The surface of RsfS that this binder covers is mixed: exposed aromatic and aliphatic side chains sit beside a few acidic ones, spread over strands, helices and the loops between them. The target is the bacterial ribosomal silencing factor RsfS, which binds the large ribosomal subunit and keeps it from joining the small one. The binder is a small helical protein that lays two helices, called here the first and the second, against that surface. Structures and outcomes on this page were all computed; nothing was measured in a laboratory.

Target sequence, RsfS: MNNLDIAKAIGKAAQDKKASRLVIQDLRNRSDICDYQVVCSASSDRQTQAICSSIEEYLKKNLQVRPIAIEGKQTGHWILIDYGSVIVHVFLEEIRDYYALEDLWSDADLVHLED
Starting binder sequence: SRIEELKGLIEQLAQYIENAEEAREKALENGEDEEEVDEKYKRRKRYLLHMKRQAQEELEEEINQ

In the starting model, the binder's first helix ran along the target's Trp78, Tyr98, Tyr99 and Leu101, using Arg2, Glu5, Leu9, Gln12, Leu13 and Tyr16, with Asn19 reaching Glu71. The second helix covered the other side: Lys40 on Ile68, Arg43 and Arg46 near Ile33, Arg44 on Asp82, Tyr47 among Cys34, Ile87 and His89, and Met51 between Trp78, His89 and Trp105. This design was the first reference. A substitution was kept only when its round replaced the reference.

The first round put leucine in place of Arg44, on the second helix. It brought a predicted loss, and the reference stayed. Arg44 had lain against the target's Asp82 and formed a salt bridge with it. Leu44 still touched Asp82 but could not pair with its charge, which probably cost more than the new contacts that the binder's Tyr47 and His50 made with Trp105.

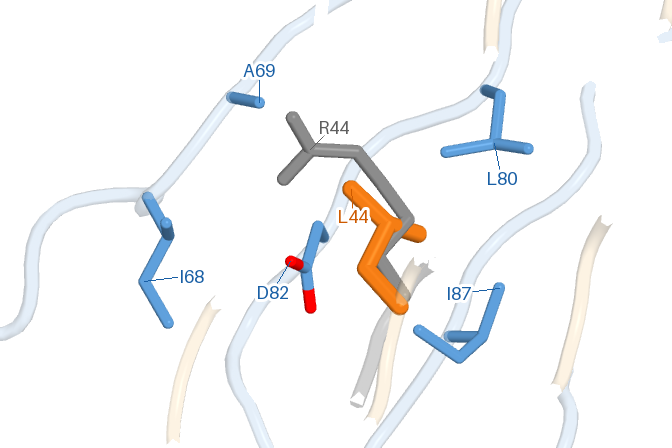
Leucine in place of the binder's Arg44 (old side chain gray, new one orange), near the target's Asp82, Ile68 and Leu80 (blue). Dashes in these pictures mark polar contacts in a single prediction; the text counts only contacts that most of the models share.

The next round made four substitutions: leucine in place of Arg2, leucine in place of Glu5, isoleucine in place of Leu9 and tyrosine in place of Met51. Together they were predicted to destabilize the complex strongly, so none was kept. In the reference, Arg2 hydrogen-bonded to the backbone of the target's Tyr98 and Tyr99, Glu5 lay on Tyr98, Leu9 touched Trp78, Tyr99 and Leu101, and Met51 sat among Trp78, His89 and Trp105. The model could not settle on a placement for the changed binder, so its new contacts cannot be read, nor the blame assigned to one substitution.

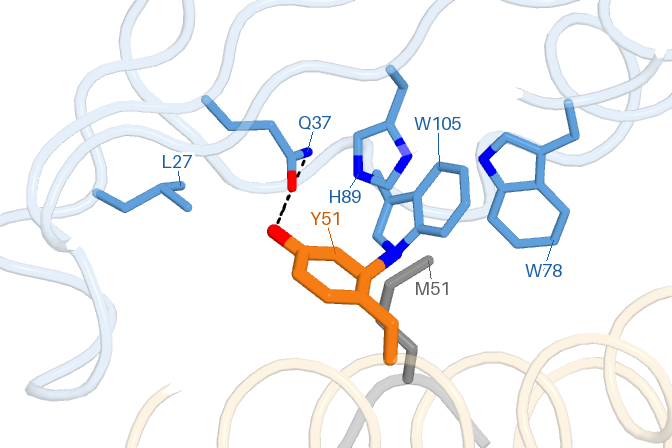
Tyrosine in place of the binder's Met51, near the target's Trp78, His89 and Trp105.

Another round combined lysine in place of Glu5, phenylalanine in place of Ala20, alanine in place of Arg46 and lysine in place of Tyr47. By the model, this version was far less likely to bind, and the reference stood. Tyr47 had been the busiest of the four, resting on the target's Cys34, Ile87 and His89 and hydrogen-bonding to Gln37 and His89. Arg46 had covered Ile33, Glu5 had covered Tyr98, and Ala20 had only grazed Glu71. Again no reliable placement emerged. Lysine lacks tyrosine's aromatic ring, which may have hurt at position 47, but the round does not isolate it.

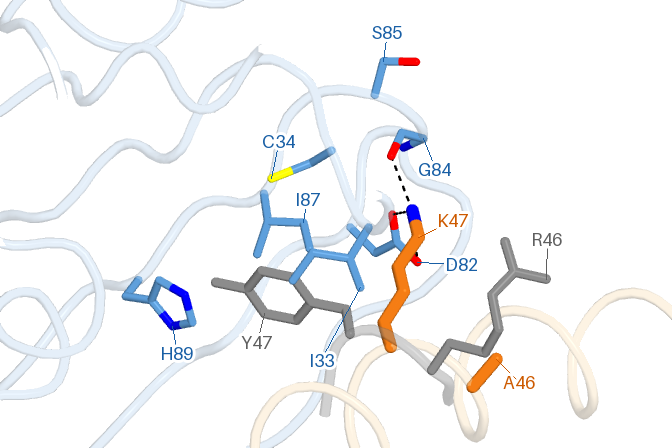
Lysine in place of the binder's Tyr47 and alanine in place of Arg46, near the target's Ile33, Cys34, Ile87 and His89.

Tryptophan in place of Tyr16, on the first helix, was tested alone. Predicted affinity increased, and Trp16 was carried into the new reference. Tyr16 had touched the target's Glu71, Trp78 and Leu80 and hydrogen-bonded to the backbone of Trp78. Trp16 kept all three neighbors and gave up the hydrogen bond. The larger aromatic surface likely made up for it in this mostly nonpolar spot. Farther along, the binder's Gln54 gained a hydrogen bond to the backbone of Leu104.

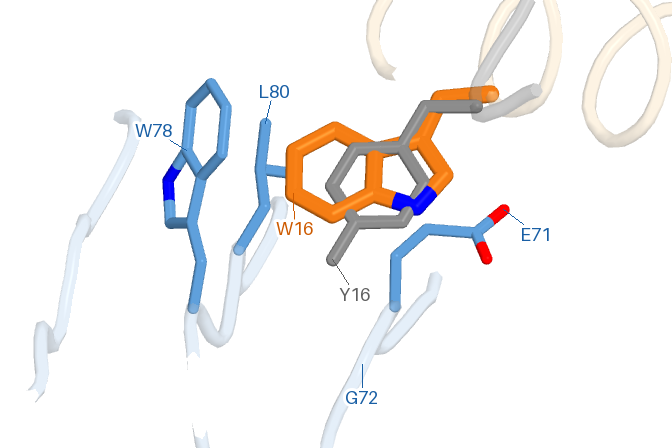
Tryptophan in place of the binder's Tyr16, against the target's Glu71, Trp78 and Leu80.

The following round joined isoleucine in place of Leu13, phenylalanine in place of Trp16, aspartate in place of Glu18 and arginine in place of Ala55. The set was predicted to diminish binding, and the reference was unchanged. Phe16 touched the same target residues as Trp16, though with a smaller ring. Ile13 sat more firmly on Trp78 than Leu13 had, and Arg55 gained a hydrogen bond to the backbone of Tyr99 and contact with Leu104. Position 18 had no steady contact either way. Gln54 lost its hydrogen bond to Leu104. The gains and losses do not show which substitution did the harm.

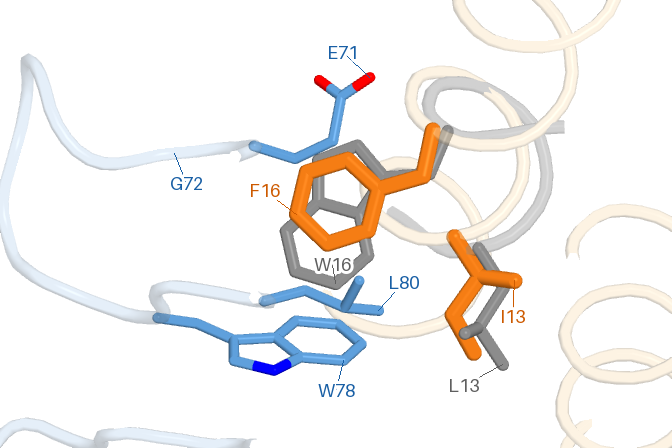
Phenylalanine in place of the binder's Trp16 and isoleucine in place of Leu13, near the target's Glu71, Trp78 and Leu80.

One round held lysine in place of Glu4, asparagine in place of Arg43, phenylalanine in place of Met51 and arginine in place of Glu58. It carried a large predicted loss, and nothing was kept. Phe51 held on to His89 and Trp105 and added Leu101, so lost contact at that position is not the explanation. Asn43, shorter than arginine, left Gly84 and only grazed Ile33. Arg58 removed a like-charge clash with the target's Asp103, yet reached no further than a light touch on Ala100. Glu4 had scarcely met Tyr98, and Lys4 met nothing steadily. The contacts do not account for so large a drop.

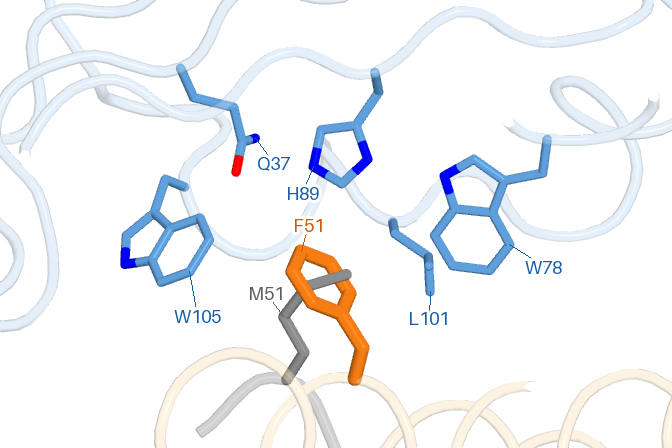
Phenylalanine in place of the binder's Met51, near the target's His89, Leu101 and Trp105.

Alanine in place of Glu5, methionine in place of Leu9, aspartate in place of Glu25 and tyrosine in place of Gln54 were tried together. The combination was predicted to boost binding, and all four joined Trp16 in the reference. Ala5 stayed on the target's Tyr98, and Met9 kept Trp78 and Tyr99 but let go of Leu101. Tyr54 made the fullest new contact: it touched Leu104 and hydrogen-bonded to the backbone of Tyr99 and Ala100, where Gln54 had reached only the backbone of Leu104. Arg2 now lay on Tyr98 as well. Position 25 had no steady contact before or after. Tyr54 may have contributed by offering both a ring and a polar group, but the gain belongs to the set.

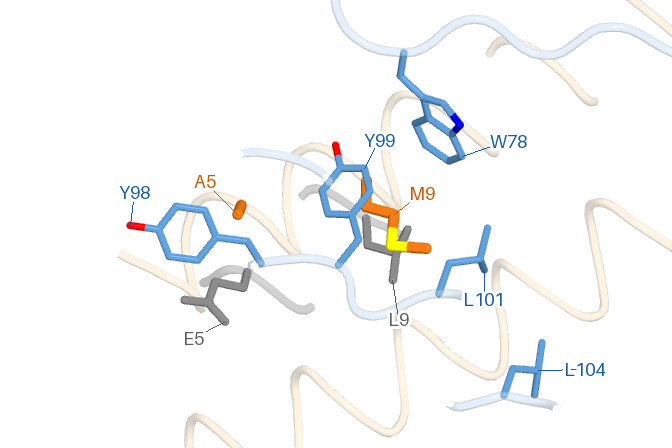
Methionine in place of the binder's Leu9 and alanine in place of Glu5, near the target's Trp78, Tyr98 and Tyr99.

Tyrosine in place of Ser1, in the loop ahead of the first helix, was a single substitution. The model predicted a large loss, and the reference held. Neither Ser1 nor Tyr1 did more than brush the target's Tyr98. The changes lay elsewhere: Arg2 came off Tyr98, and Tyr54 lost its hydrogen bonds to the backbone of Tyr99 and Ala100. A bulky ring at the end of the chain may have disturbed its neighbors, though the contacts do not prove it.

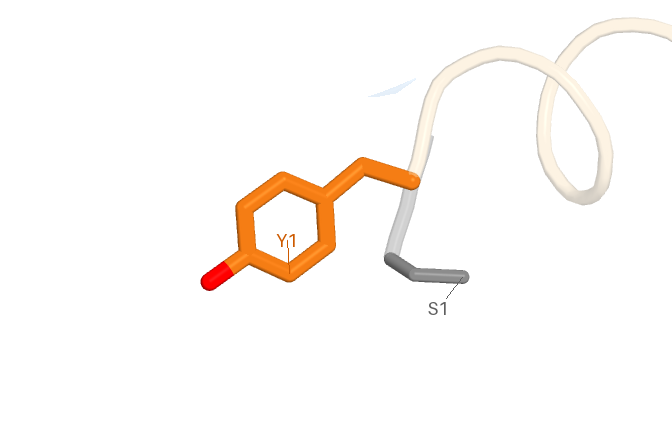
Tyrosine in place of the binder's Ser1, with no target residue close enough to be drawn.

Phenylalanine in place of Arg2, at the start of the first helix, also went in alone. This version was less likely to bind, by the model, and was set aside. Arg2 had hydrogen-bonded to the backbone of Tyr98 and lain on its side chain, whereas Phe2 only skimmed that residue. Phenylalanine cannot make such a side-chain hydrogen bond, which probably explains part of the loss. Tyr54 also lost its backbone hydrogen bonds, while Ala5 and Met9 each picked up a contact.

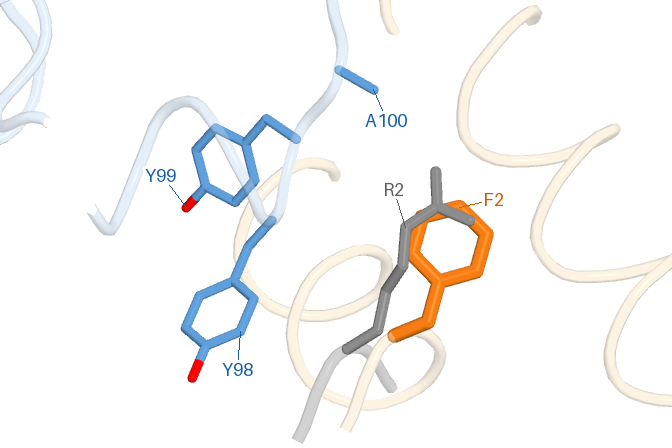
Phenylalanine in place of the binder's Arg2, near the target's Tyr98, Tyr99 and Ala100.

A further round brought in isoleucine in place of Ala5, glycine in place of Arg43, leucine in place of Arg46 and histidine in place of Tyr54. Predicted affinity decreased sharply, and the reference remained. Arg43 had hydrogen-bonded to Ser85 and to the backbone of Ile33; Gly43, with no side chain to offer, barely met Ile33. Leu46 still covered Ile33 but lost the salt bridge Arg46 had made with Asp32. Ile5 stayed on Tyr98, and His54 kept Leu104 and the bond to the backbone of Tyr99. Losing two arginines beside this loop is a likely cause, though their shares cannot be separated.

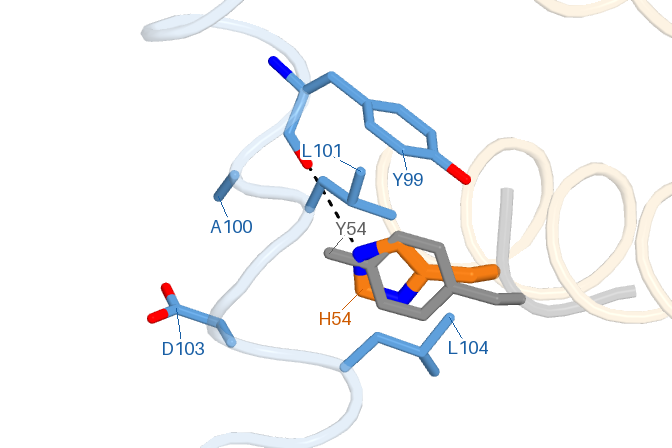
Histidine in place of the binder's Tyr54, near the target's Tyr99, Ala100 and Leu104.

Next came isoleucine in place of Ala5, phenylalanine in place of Met9, lysine in place of Asn19 and tyrosine in place of His50. The group was predicted to destabilize the complex, and none was carried forward. On paper several contacts improved: Phe9 added Ile95 and Tyr98 to Trp78 and Tyr99, and Lys19 formed a salt bridge with Glu71 in place of a hydrogen bond. Against that, Tyr50 left Leu104 and Trp105 for Ile33, and Gln12 came off Trp78. More contact did not mean a better prediction here, and the cause stays open.

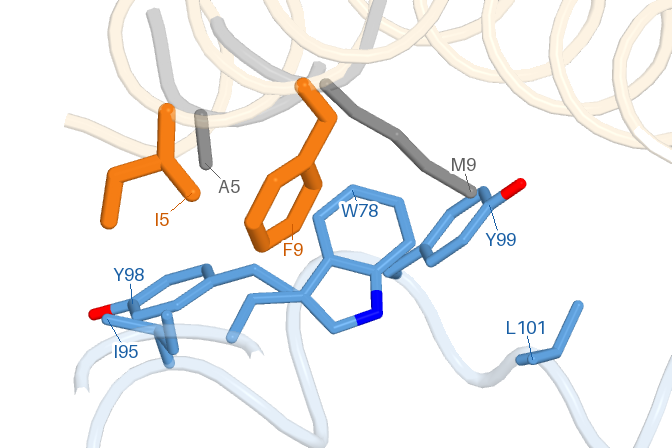
Phenylalanine in place of the binder's Met9 and isoleucine in place of Ala5, near the target's Trp78, Ile95, Tyr98 and Tyr99.

Lysine in place of Met9, arginine in place of Asn19, tryptophan in place of Lys40 and leucine in place of Tyr54 made up another round. The result was a predicted loss, leaving the reference as it was. Lys9 still touched Trp78 and Tyr99 and added a hydrogen bond to the latter's backbone, Arg19 gained a salt bridge with Glu71, and Trp40 remained on Ile68. Leu54 kept Leu104 but, having no polar group, lost the hydrogen bonds to Tyr99 and Ala100. That loss may have weighed on the result, as may Arg2 coming away from Tyr98.

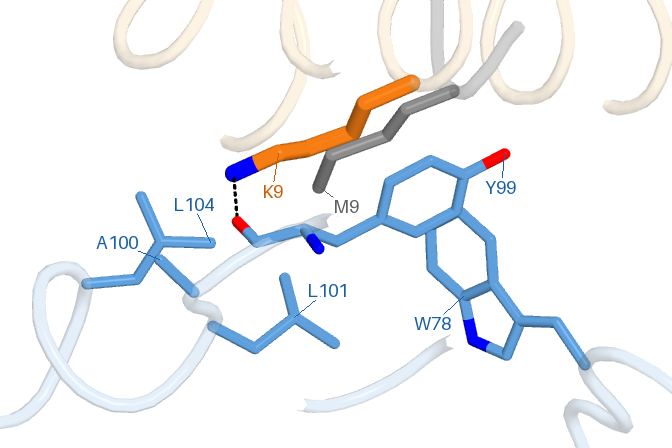
Lysine in place of the binder's Met9, near the target's Trp78, Tyr99 and Leu101.

The first helix then took glutamate in place of Arg2, isoleucine in place of Leu6, arginine in place of Met9 and isoleucine in place of Leu13. By the model, the complex was much less likely to form, and the reference stayed. Glu2 lost every steady contact with the target, including the hydrogen bond to the backbone of Tyr98. Leu6 had only grazed Tyr98, and Ile6 did not reach it steadily. Arg9 and Ile13 kept their predecessors' neighbors. The loss of Arg2 is a plausible contributor, but it was not tested apart from the rest.

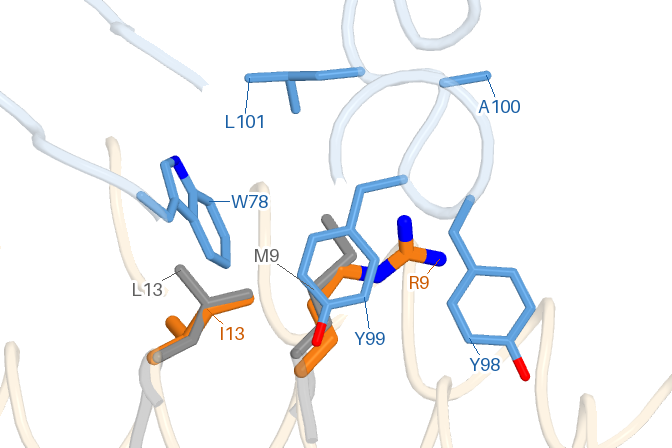
Arginine in place of the binder's Met9 and isoleucine in place of Leu13, near the target's Trp78, Tyr98 and Tyr99.

Glutamate in place of Met51, on the second helix, was tested by itself. It was predicted to diminish binding, and Met51 stayed. Met51 had rested on the target's Trp78, His89 and Leu101. Glu51 gave up all three for a hydrogen bond to Trp105. A charged side chain is probably a poor exchange for a nonpolar one in this largely hydrophobic setting. Arg2 also lost its hold on Tyr98.

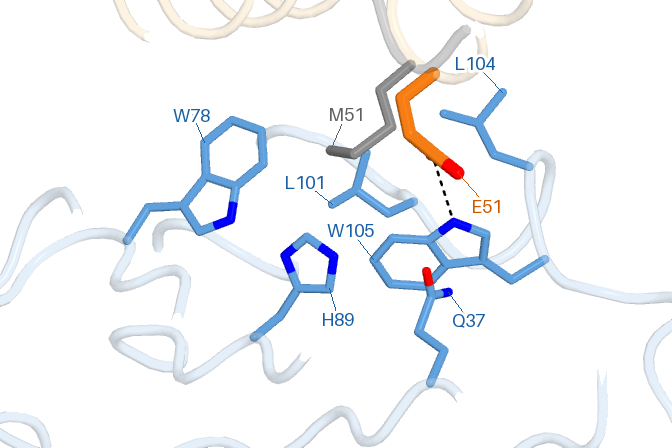
Glutamate in place of the binder's Met51, near the target's Trp78, His89, Leu101 and Trp105.

Serine in place of Tyr47 was another single substitution. Predicted binding was about the same, so the reference was not replaced. That is surprising on contacts alone: Tyr47 had touched Ile33, Cys34, Ile87, His89 and Trp105 and hydrogen-bonded to Gln37 and His89, while Ser47 made only a hydrogen bond to Asp82. The binder also shifted on the target, with Met9 gaining Leu101 and Trp16 gaining Gly72. That resettling may have offset the loss.

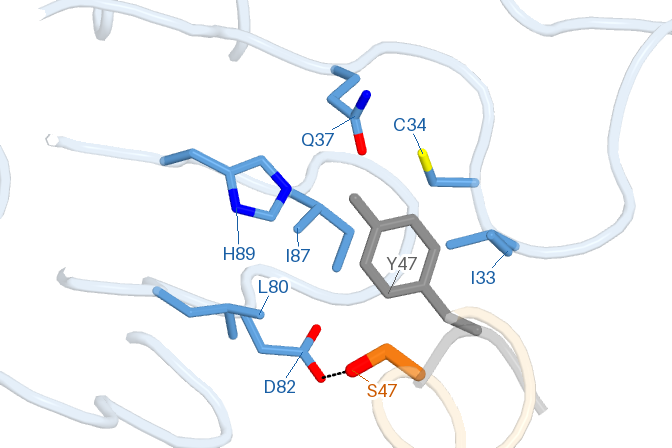
Serine in place of the binder's Tyr47, near the target's Ile33, Asp82, Ile87 and His89.

Isoleucine in place of Met51 was tried alone. It gave a predicted gain, and Ile51 entered the reference. Met51 had touched Trp78, His89 and Leu101, but Ile51 kept only Leu101, and Tyr54 lost its hydrogen bond to the backbone of Tyr99. Ile51 does keep the position nonpolar, but the contacts do not explain why it was preferred to methionine.

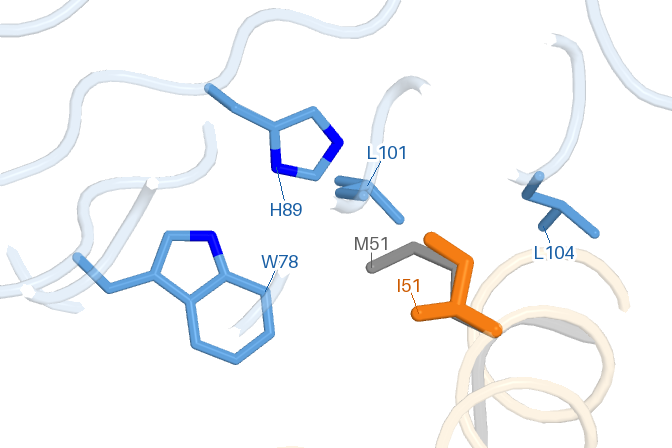
Isoleucine in place of the binder's Met51, near the target's Trp78, His89 and Leu101.

Alanine in place of Arg44 returned to the second helix. It was predicted to destabilize the complex strongly, and Arg44 was retained. Arg44 had paired with Asp82 through a salt bridge and lain against it; Ala44, small and uncharged, hardly met it. The missing charge and reach are the likely reason. Arg46 gained a hydrogen bond to the backbone of Asp32, but Arg43 came off Ile33 and Tyr47 off Trp105.

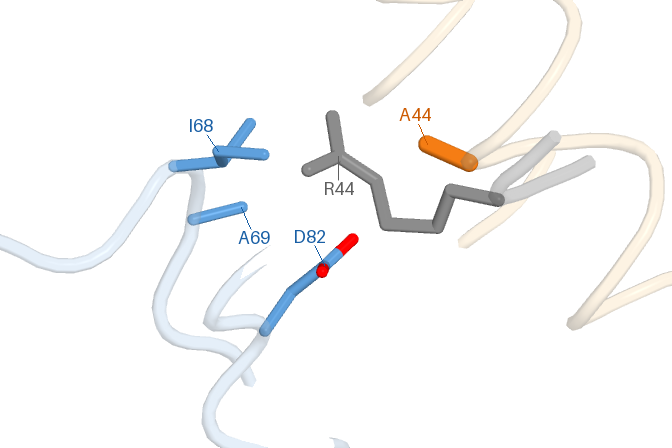
Alanine in place of the binder's Arg44, near the target's Asp82, Ile68 and Ala69.

The best design was therefore the reference set by the Ile51 round. It differs from the start by Ala5, Met9, Trp16, Asp25, Ile51 and Tyr54, and its predicted gain over the start is large.

Final binder sequence: SRIEALKGMIEQLAQWIENAEEARDKALENGEDEEEVDEKYKRRKRYLLHIKRYAQEELEEEINQ

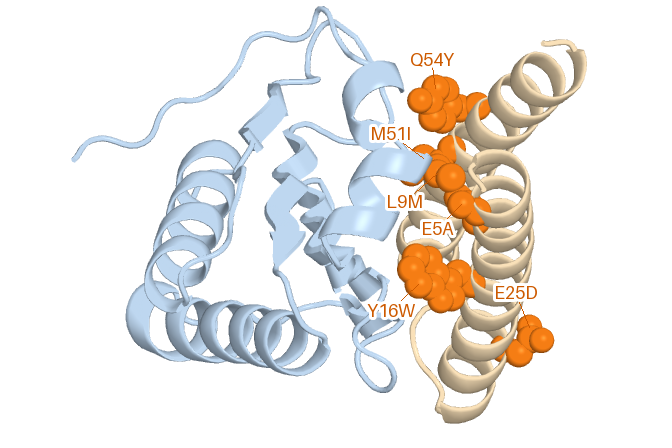
The whole final complex, with the target in pale blue, the binder in pale orange and the side chains that differ from the start as orange spheres.

What the predictions favor on this target is a nonpolar center with well-placed positive charge around it. The clearest case is binder position 44, where arginine answers the target's Asp82: leucine and alanine, each tested alone, were both predicted to be worse. Position 2 also favors arginine, which reaches the backbone of Tyr98. Phenylalanine alone lowered the prediction, and leucine and glutamate appeared only in losing combinations. Arg43 and Arg46, by Ile33 and Asp32, look worth keeping, but their replacements were never tested alone.

Position 16 wants a large aromatic side chain over Glu71, Trp78 and Leu80, with tryptophan predicted to beat tyrosine. Position 51 favors isoleucine over methionine and disfavors glutamate; phenylalanine and tyrosine fell only in mixed rounds. At position 54, tyrosine suits the Leu104 area and the nearby backbone, while alanine at 5 and methionine at 9 came in with it, so their separate worth is unknown. Position 47 tolerated serine in the model, so its many contacts should not be taken as proof of importance.

The predictions advise against removing the charge that meets Asp82, putting a charge at position 51, or adding a bulky ring at position 1. They also caution against counting contacts: salt bridges to Glu71 from position 19 appeared only in losing combinations, and isoleucine at 51 was preferred while touching less.